The starting design was a 123-residue nanobody set against a cupredoxin domain-containing protein from Meiothermus, on a surface made mostly of loops and a short stretch of strand.

Target sequence: MRITGLMPLLLWLVSCGEFTNPNPGACQVVRMVSTQTGFRLANSNSANVSVKAGGCVEFVNDDANSVHNAQSRPGAPSNLAFNTAILTRDQSQKVVFNIVGEVEYICGVGSHATTMNGRITVQP

Starting nanobody: QVQLVESGGGLVQAGGSLRLSCAASGRTSGITLYAWFRQAPGKEREFVAAVTRRDIIEYADSVKGRFTISRDNAKNTVFLQMNSLKPEDTAVYYCAADRRIAGRGSSTPERYWGQGTQVTVSS

The predicted pose of the binder on its target:
Amino acid sequence: MRITGLMPLLLWLVSCGEFTNPNPGACQVVRMVSTQTGFRLANSNSANVSVKAGGCVEFVNDDANSVHNAQSRPGAPSNLAFNTAILTRDQSQKVVFNIVGEVEYICGVGSHATTMNGRITVQP
Amino acid sequence: QVQLVESGGGLVQAGGSLRLSCAASGRTSGITLYAWFRQAPGKEREFVAAVTRRDIIEYADSVKGRFTISRDNAKNTVFLQMNSLKPEDTAVYYCAADRRIAGRGSSTPERYWGQGTQVTVSS
Repeated sequence: MRITGLMPLLLWLVSCGEFTNPNPGACQVVRMVSTQTGFRLANSNSANVSVKAGGCVEFVNDDANSVHNAQSRPGAPSNLAFNTAILTRDQSQKVVFNIVGEVEYICGVGSHATTMNGRITVQP
Repeated sequence: QVQLVESGGGLVQAGGSLRLSCAASGRTSGITLYAWFRQAPGKEREFVAAVTRRDIIEYADSVKGRFTISRDNAKNTVFLQMNSLKPEDTAVYYCAADRRIAGRGSSTPERYWGQGTQVTVSS
């Protein structure tokens, strides 16, 4: 959600890192919803996630009917490459992204990459 | 700690069959998933098949209909039956097991790898 021009809510954005992220101190959460639906951020209908360098993404398997992982698409730059364990329902894994850049990610289980893909943007 | 030992690799002609075994030992309670991966020379390790404690099974597209993963829980052993083998199946095959870490919540599994077993399929 983009908030423009109406900023009394930002009073508690003040200074202390207490606000600018609705869940400060936690990773961005990406759910593995199903093979058909794919990856979804917990707070949006997108598979595209942004984090600042040094931030993290937590991948959570919400699919009771399958197992999934999250990995950089083969051929990704080595300094952005990652590969989680294969997660069963309710398992999760955090991945820290320290290097600014952009990497496509997929589920590498079965044929899931066709429907389970997204983009991670690591910002300065 | 979990130890995994693969066996059953070897040389086989295209169209043939092999059966791989992976015996798990050590702290095998809490294993939630067994998997097979493979790695051909110069390539990244790739997923082949997985089976969960609840018998959810997944296969890579390249092996569906030819390979069958199964397990024997009494012996802590997972198998990969490989039929209709092709030269492109040539690789080192690795067994993996994921174990739930007690007391840290249920989030991240701990992964263990075997040493690998070579499968070579000649044309």

The structures and every effect on binding described here came from computation, not experiment. Residues are numbered sequentially along each chain, without an antibody numbering scheme.

The binder's Leu33, in CDR1, and its framework residues Phe37 and Phe47 gathered around target Ile86. From CDR2, Thr52 met target Thr88, while Ile56 and Glu58 covered the target loop from Asn65 to Val67. CDR3 ran along the target strand, pairing its backbone with that of Ser92. Binder Thr32 and Asp61 added hydrogen bonds to target Gln91 and Ser111, respectively. Each trial was built on and compared with the best design so far, called the reference.

## Trial 1: Tyr59 and Thr108

The binder bearing phenylalanine in place of Tyr59 and leucine in place of Thr108 was predicted to engage the target far less tightly than the reference. Tyr59 had only grazed target Gly110, whereas Thr108 had hydrogen-bonded to the backbone of target Ser92 and rested against Gln93. Leucine lacks threonine's hydroxyl, a plausible cost, but the variant could not be placed reliably and neither substitution was tested alone.

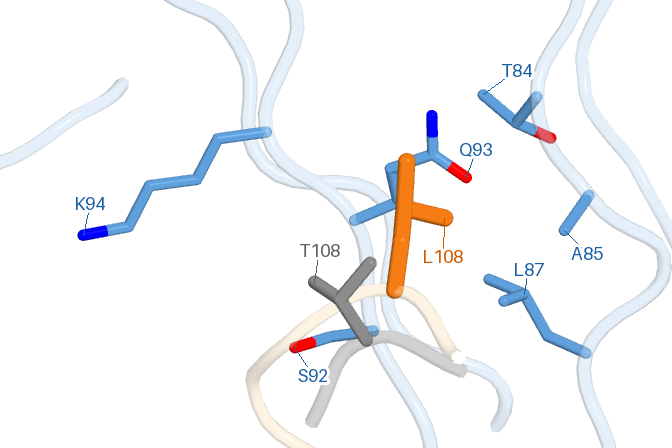
Leucine (orange) in place of binder Thr108 (gray), overlaid on the earlier pose, with target residues including Ser92 and Gln93 in blue. These views use one predicted model apiece and draw its polar contacts as dashes; the text counts only contacts that most of the models share.

## Trial 2: Ile56

Threonine in place of Ile56 was computed to be affinity-lowering. The isoleucine had lain against target Asn65 and Ser66. Threonine keeps the branched shape but is shorter and more polar, so it may have covered that loop less well, although its own contacts remained uncertain.

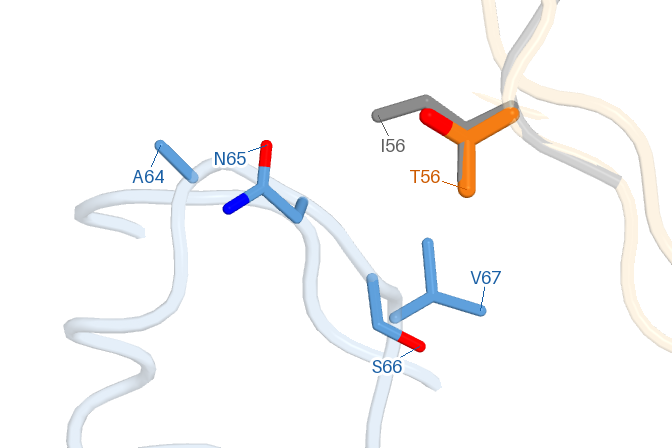
Threonine in place of binder Ile56, beside target Ala64, Asn65, Ser66 and Val67.

## Trial 3: Glu58 and Thr108

With glutamine in place of Glu58 and tyrosine in place of Thr108, predicted binding worsened sharply. Glu58 had hydrogen-bonded to target Ser66 and leaned on Val67 and Val109. No dependable structure emerged, so the cause could have been the lost charge, a bulky ring beside the target strand, or both.

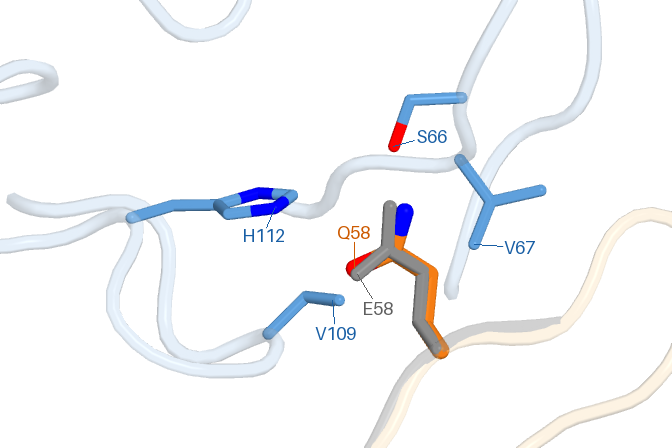
Glutamine in place of binder Glu58, overlaid near target Ser66, Val67, Val109 and His112.

## Trial 4: Glu58 and Tyr59

The binder with glutamine in place of Glu58 and phenylalanine in place of Tyr59 was expected to hold the target much more weakly than the reference. Both substitutions nearly preserve shape, yet the binding arrangement became uncertain. That suggests polar chemistry mattered in this part of CDR2, perhaps because a carboxylate accepts a hydrogen bond from target Ser66 more strongly than an amide does. The missing tyrosine hydroxyl could also have contributed.

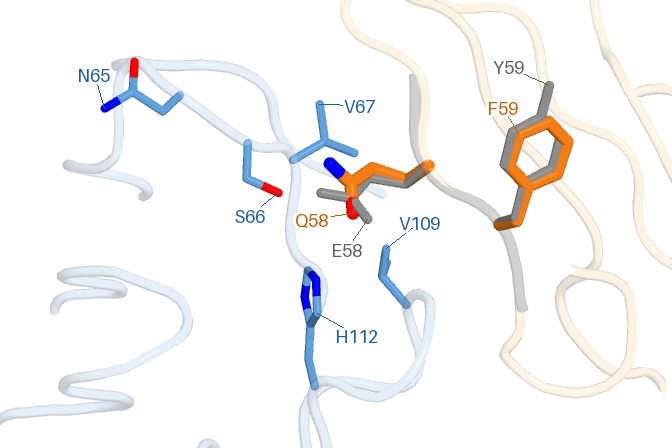
Glutamine and phenylalanine in place of binder Glu58 and Tyr59, overlaid near target Ser66, Val67 and Val109.

## Trial 5: Thr108

Serine in place of Thr108 was modelled as affinity-lowering. Serine could in principle keep the hydrogen bonds to target Ser92, though the model could not establish this. What it lacks is threonine's methyl group, which may have supported the contact with target Gln93 or favored the extended backbone needed for strand pairing.

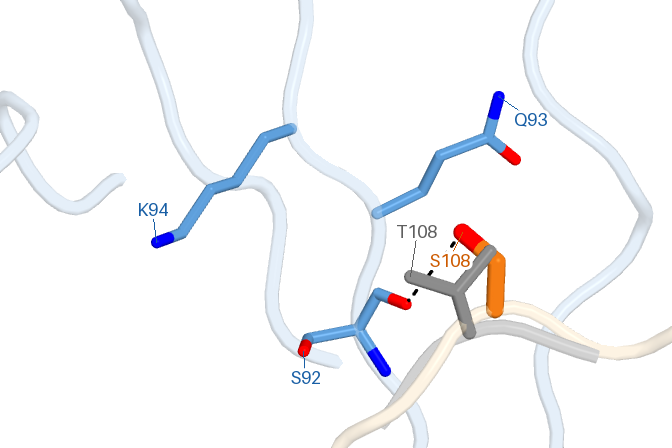
Serine in place of binder Thr108, beside target Ser92, Gln93 and Lys94.

## Trial 6: Leu33

With isoleucine in place of Leu33, computed binding worsened. Leucine had nestled among target Val67, Ile86 and Thr88. The new contacts were unresolved, but since isoleucine has the same size and branches closer to the backbone, this patch appeared sensitive to shape.

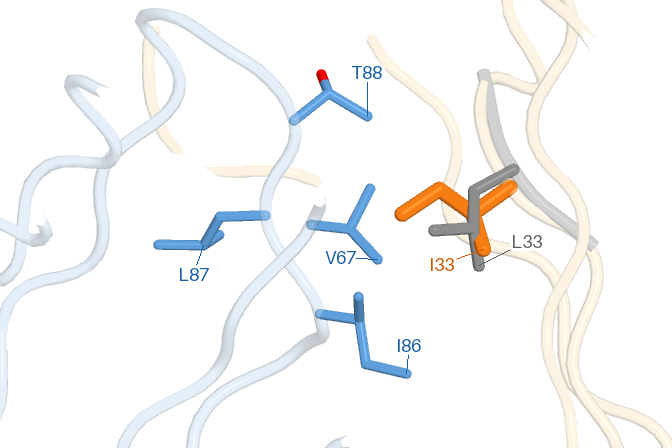
Isoleucine in place of binder Leu33, near target Val67, Ile86 and Thr88.

## Trial 7: Leu33 and Ser106

The binder carrying tyrosine in place of Leu33 and threonine in place of Ser106 was predicted to bind far less tightly than the reference. Ser106, in CDR3, had merely brushed target Asp90, while Leu33 had been central. A phenol ring crowding target Ile86 and its neighbors seems the likelier cause, though there was no trustworthy structure to confirm it.

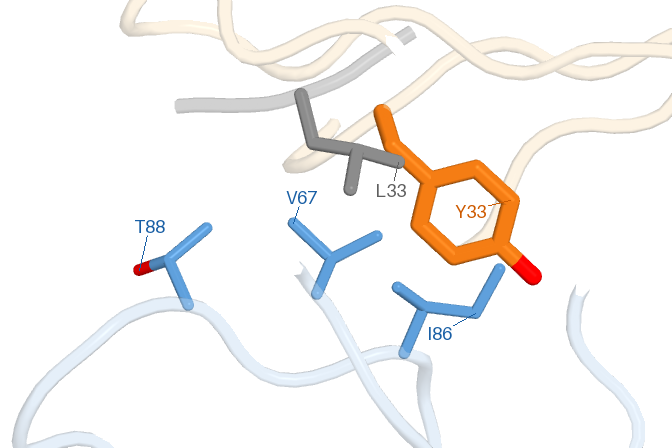
Tyrosine in place of binder Leu33, near target Val67, Ile86 and Thr88.

## Trial 8: Glu58 and Ser107

The variant with aspartate in place of Glu58 and glycine in place of Ser107 was computed to be strongly affinity-lowering, and its placement was unclear. Aspartate keeps the charge but may have fallen short of target Ser66. Ser107 had bonded backbone to backbone with target Ser92, and glycine's flexibility could have loosened that pairing.

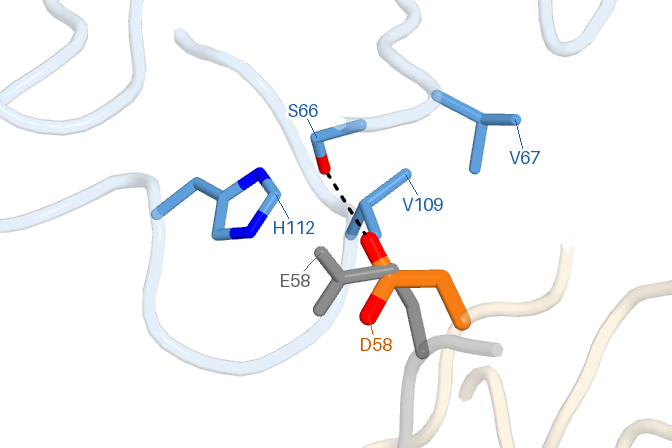
Aspartate in place of binder Glu58, near target Ser66, Val67, Val109 and His112.

## Trial 9: Leu33 and Ser107

With tyrosine in place of Leu33 and asparagine in place of Ser107, modelled binding worsened greatly, leaving no well-defined complex. Tyrosine had now fared badly with different partners, strengthening the suspicion that it fitted poorly by target Ile86. Asparagine might also have disturbed the pairing with target Ser92. The starting design remained the reference.

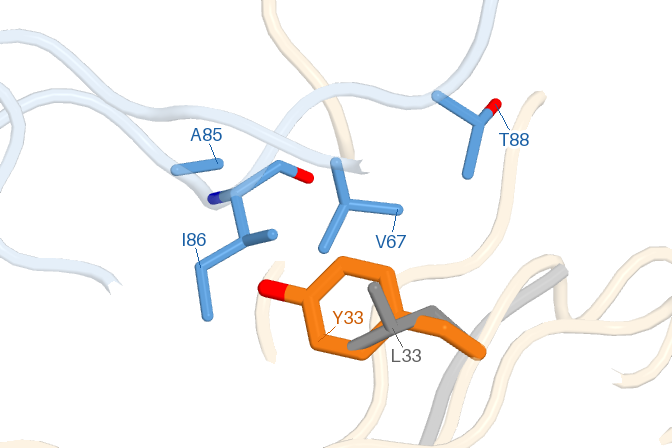
Tyrosine in place of binder Leu33, overlaid near target Val67, Ala85, Ile86 and Thr88.

## Trial 10: Thr52 and Ser107

The binder bearing serine in place of Thr52 and threonine in place of Ser107 was predicted to engage the target more tightly than the reference. Thr52 had rested on target Thr88; the smaller serine only skimmed it and Val67, and binder Glu58 lost its contact with target Val67. Thr107, meanwhile, settled against target Gln91 and exchanged the purely backbone pairing for hydrogen bonds to both the backbone and side chain of Ser92. The gain along the strand may have outweighed the lighter CDR2 contacts, but the effects were not separated. Both substitutions were carried forward.

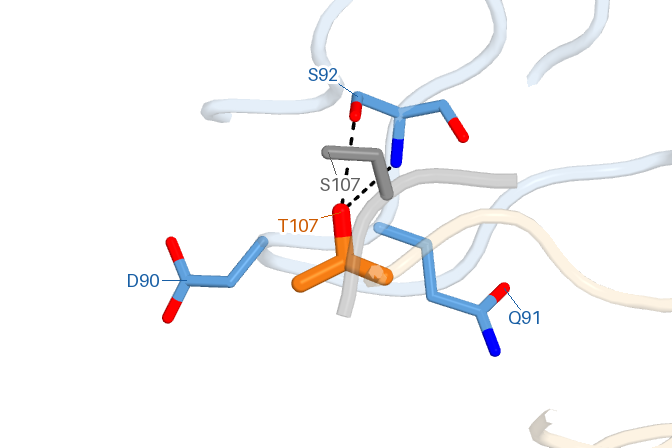
Threonine in place of binder Ser107, superposed beside target Asp90, Gln91 and Ser92.

## Trial 11: Thr32 and Ser52

The variant with arginine in place of Thr32 and isoleucine in place of Ser52 was modelled as strongly affinity-lowering. Thr32 had hydrogen-bonded to target Gln91, a short-range arrangement that arginine might struggle to reproduce, and isoleucine could have crowded target Val67 and Thr88. Without a reliable pose, both explanations stayed open.

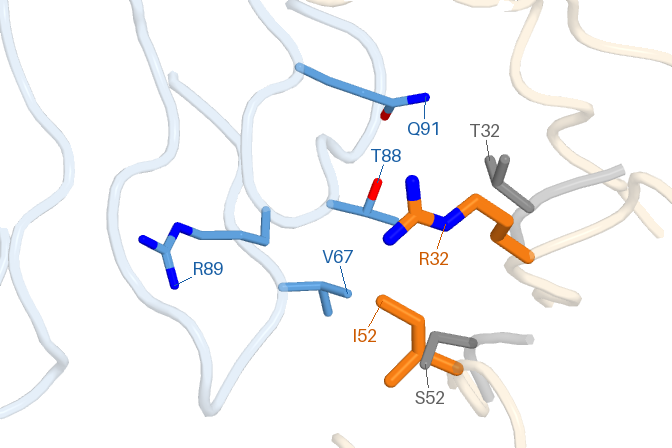
Arginine and isoleucine in place of binder Thr32 and Ser52, near target Val67, Thr88, Arg89 and Gln91.

## Trial 12: Arg111

With glutamine in place of Arg111, predicted binding improved. This CDR3 residue lay against target Ala85 both before and after, so the contacts did not explain the gain. A shorter, neutral side chain may simply be easier to accommodate beside a nonpolar surface. Gln111 joined the reference.

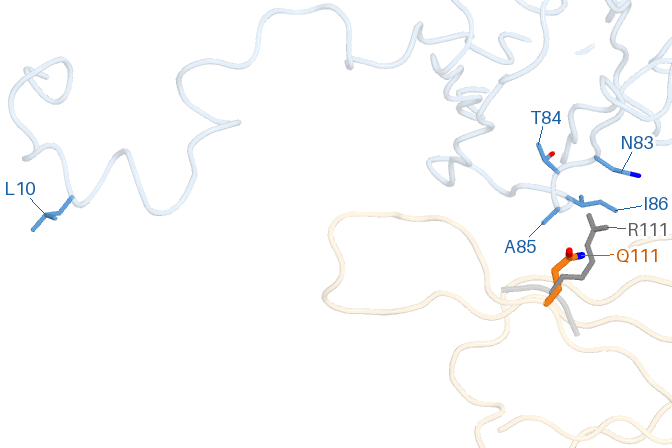
Glutamine in place of binder Arg111, near target Thr84, Ala85 and Ile86.

## Trial 13: Thr32 and Glu58

The binder with leucine in place of Thr32 and histidine in place of Glu58 was expected to bind much less tightly than the reference. By now Glu58 hydrogen-bonded to target His112 as well as Ser66, a role histidine would probably fill poorly. Leucine's side chain, for its part, cannot hydrogen-bond to target Gln91. The variant's geometry was too uncertain to favor either explanation.

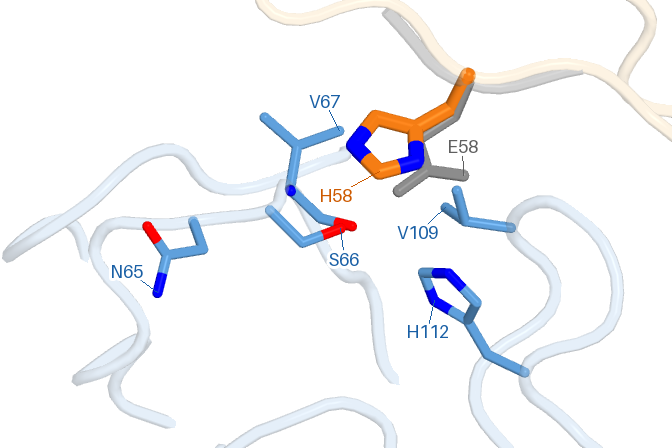
Histidine in place of binder Glu58, overlaid near target Ser66, Val109 and His112.

## Trial 14: Asp98 and Pro109

The variant with valine in place of both Asp98 and Pro109 was computed to be strongly affinity-enhancing. Asp98 had hardly reached target Ala85 and Ile86, whereas Val98 sat against both, putting a nonpolar side chain where a charge had faced a hydrophobic patch. Pro109 had contacted target Ala85, Leu87 and Gln91, and its replacement kept only Gln91.

The surroundings shifted too. Binder Gln111 gained a hydrogen bond to the backbone of target Ile86, binder Ile56 reached target Val67, and binder Asp61 stopped resting on target Ser111. Binder Thr107 traded its earlier bonds to target Ser92 for backbone pairing. Better hydrophobic burial is an attractive explanation, but removing proline may also have let CDR3 resettle. Both valines were carried forward.

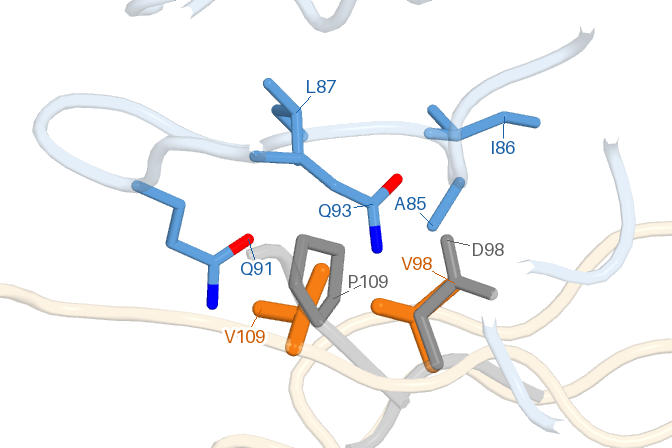
Valines in place of binder Asp98 and Pro109, superposed near target Ala85, Ile86, Leu87 and Gln91.

## Trial 15: Leu33

With arginine in place of Leu33, computed binding worsened severely, and no convincing arrangement was found. Leucine had still occupied the patch formed by target Val67, Ile86 and Thr88. A long, charged side chain would probably fit badly there and shed water with little compensation.

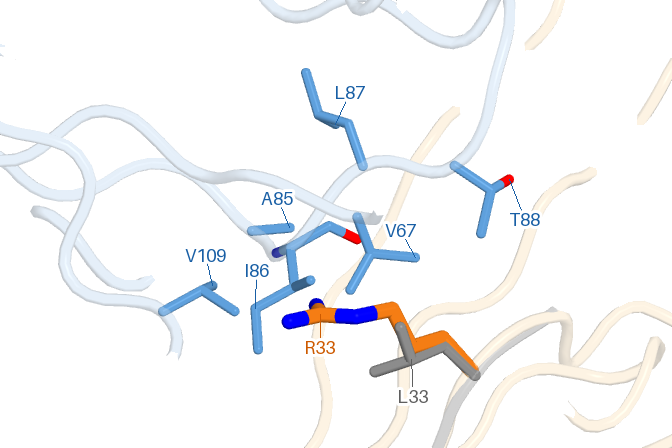
Arginine in place of binder Leu33, overlaid near target Val67, Ile86 and Thr88.

## Trial 16: Leu33 and Val98

The binder bearing phenylalanine in place of both Leu33 and Val98 was predicted to engage the target far more weakly than the reference. Both aliphatic residues had touched target Ile86. The rings preserved hydrophobicity but presumably overfilled the space, although the unresolved complex could not show which was more disruptive.

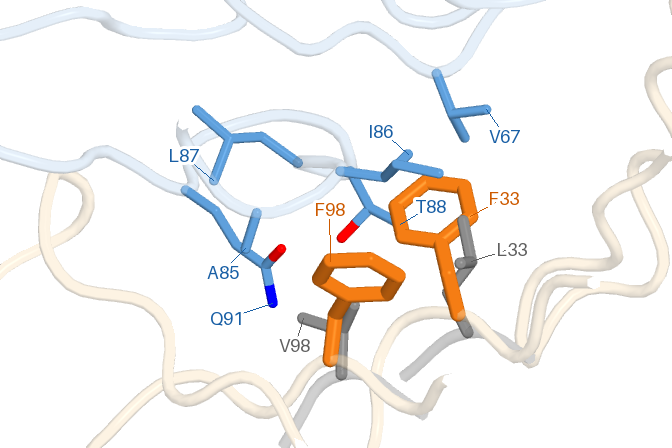
Phenylalanines in place of binder Leu33 and Val98, overlaid near target Val67, Ala85, Ile86 and Thr88.

## Trial 17: Glu58 and Glu110

The variant with asparagine in place of Glu58 and valine in place of Glu110 was modelled as affinity-lowering. Asn58 kept the hydrogen bond to target Ser66 and the contact with target Val109, but lost the bond to His112. Binder position 110 made no persistent contact in either form. Elsewhere, binder Ile56 left target Val67 and binder Thr107 lost its backbone pairing with target Ser92. A new contact from binder Thr32 to target Gln91 and a hydrogen bond from binder Asp61 to target Ser111 apparently did not compensate. Losing the His112 bond may have mattered, though an indirect effect of Val110 remained possible.

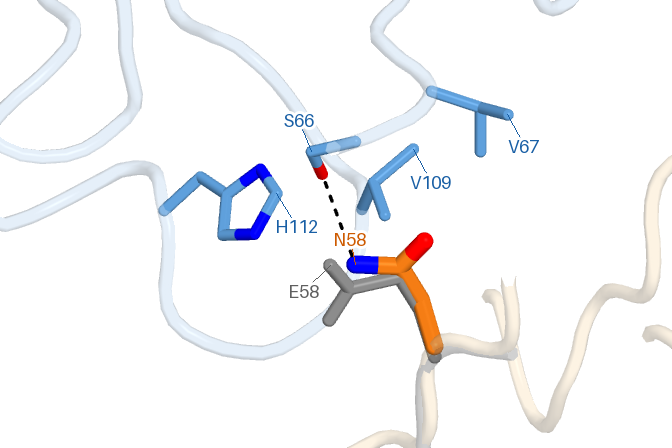
Asparagine in place of binder Glu58, near target Ser66, Val67, Val109 and His112.

## Trial 18: Glu58 and Tyr59

With methionine in place of Glu58 and glutamine in place of Tyr59, predicted binding fell steeply, and the reference stood. The variant could not be positioned with confidence, but methionine offers no equivalent of glutamate's hydrogen bonds to target Ser66 and His112. Tyr59 had only skirted target Gly110 and Ser111, though its ring may have supported the nanobody itself.

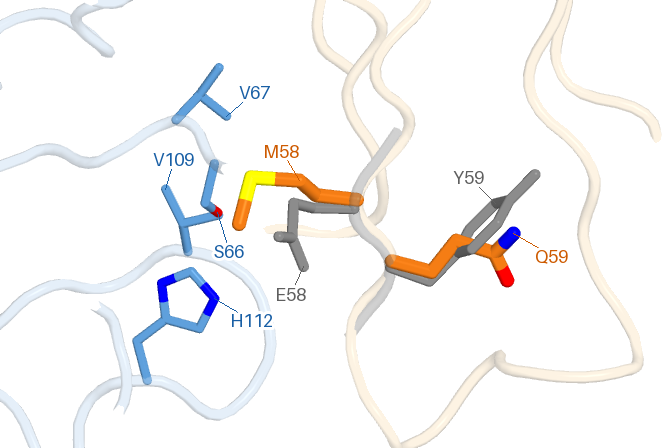
Methionine and glutamine in place of binder Glu58 and Tyr59, overlaid near target Ser66, Val109 and His112.

## The final design and what the target favored

The best design came from trial 14 and was predicted to bind far better than the start. It carried serine in place of Thr52, valine in place of Asp98 and Pro109, threonine in place of Ser107 and glutamine in place of Arg111. In its confidently modelled interface, framework Glu44 also touched target Pro74 and hydrogen-bonded to the backbone of Gly75.

Final nanobody: QVQLVESGGGLVQAGGSLRLSCAASGRTSGITLYAWFRQAPGKEREFVAAVSRRDIIEYADSVKGRFTISRDNAKNTVFLQMNSLKPEDTAVYYCAAVRRIAGRGSTTVEQYWGQGTQVTVSS

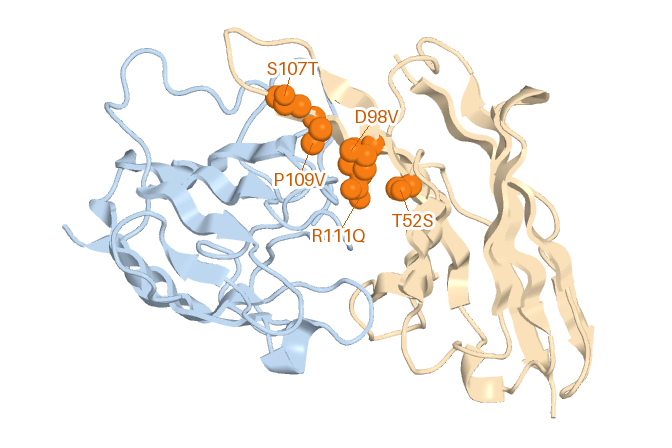
The whole final complex, with the target in pale blue, the binder in pale orange and side chains that differ from the start as orange spheres.

The predictions favor a closely fitted hydrophobic cluster around target Ile86, built from binder Leu33, Phe37, Phe47 and Val98. The phenylalanines were never varied, but leucine at 33 outperformed even isoleucine. In CDR2 they favor isoleucine at 56 over target Asn65 to Val67, and glutamate at 58 reaching target Ser66 and His112. Every variant lacking that glutamate fared worse, although each carried a second substitution.

In CDR3, the predictions favor Thr107 against target Gln91 and Ser92, introduced alongside a small serine at 52; valines at 98 and 109, also tested only together; and neutral glutamine at 111 beside target Ala85. They support keeping binder Thr32 for its bond to target Gln91, and binder Thr108, although it was not among the final design's main contacts. They argue against charge or aromatic bulk at binder position 33, against giving up the long carboxylate at 58, and against assuming that a conservative substitution will be harmless at this interface.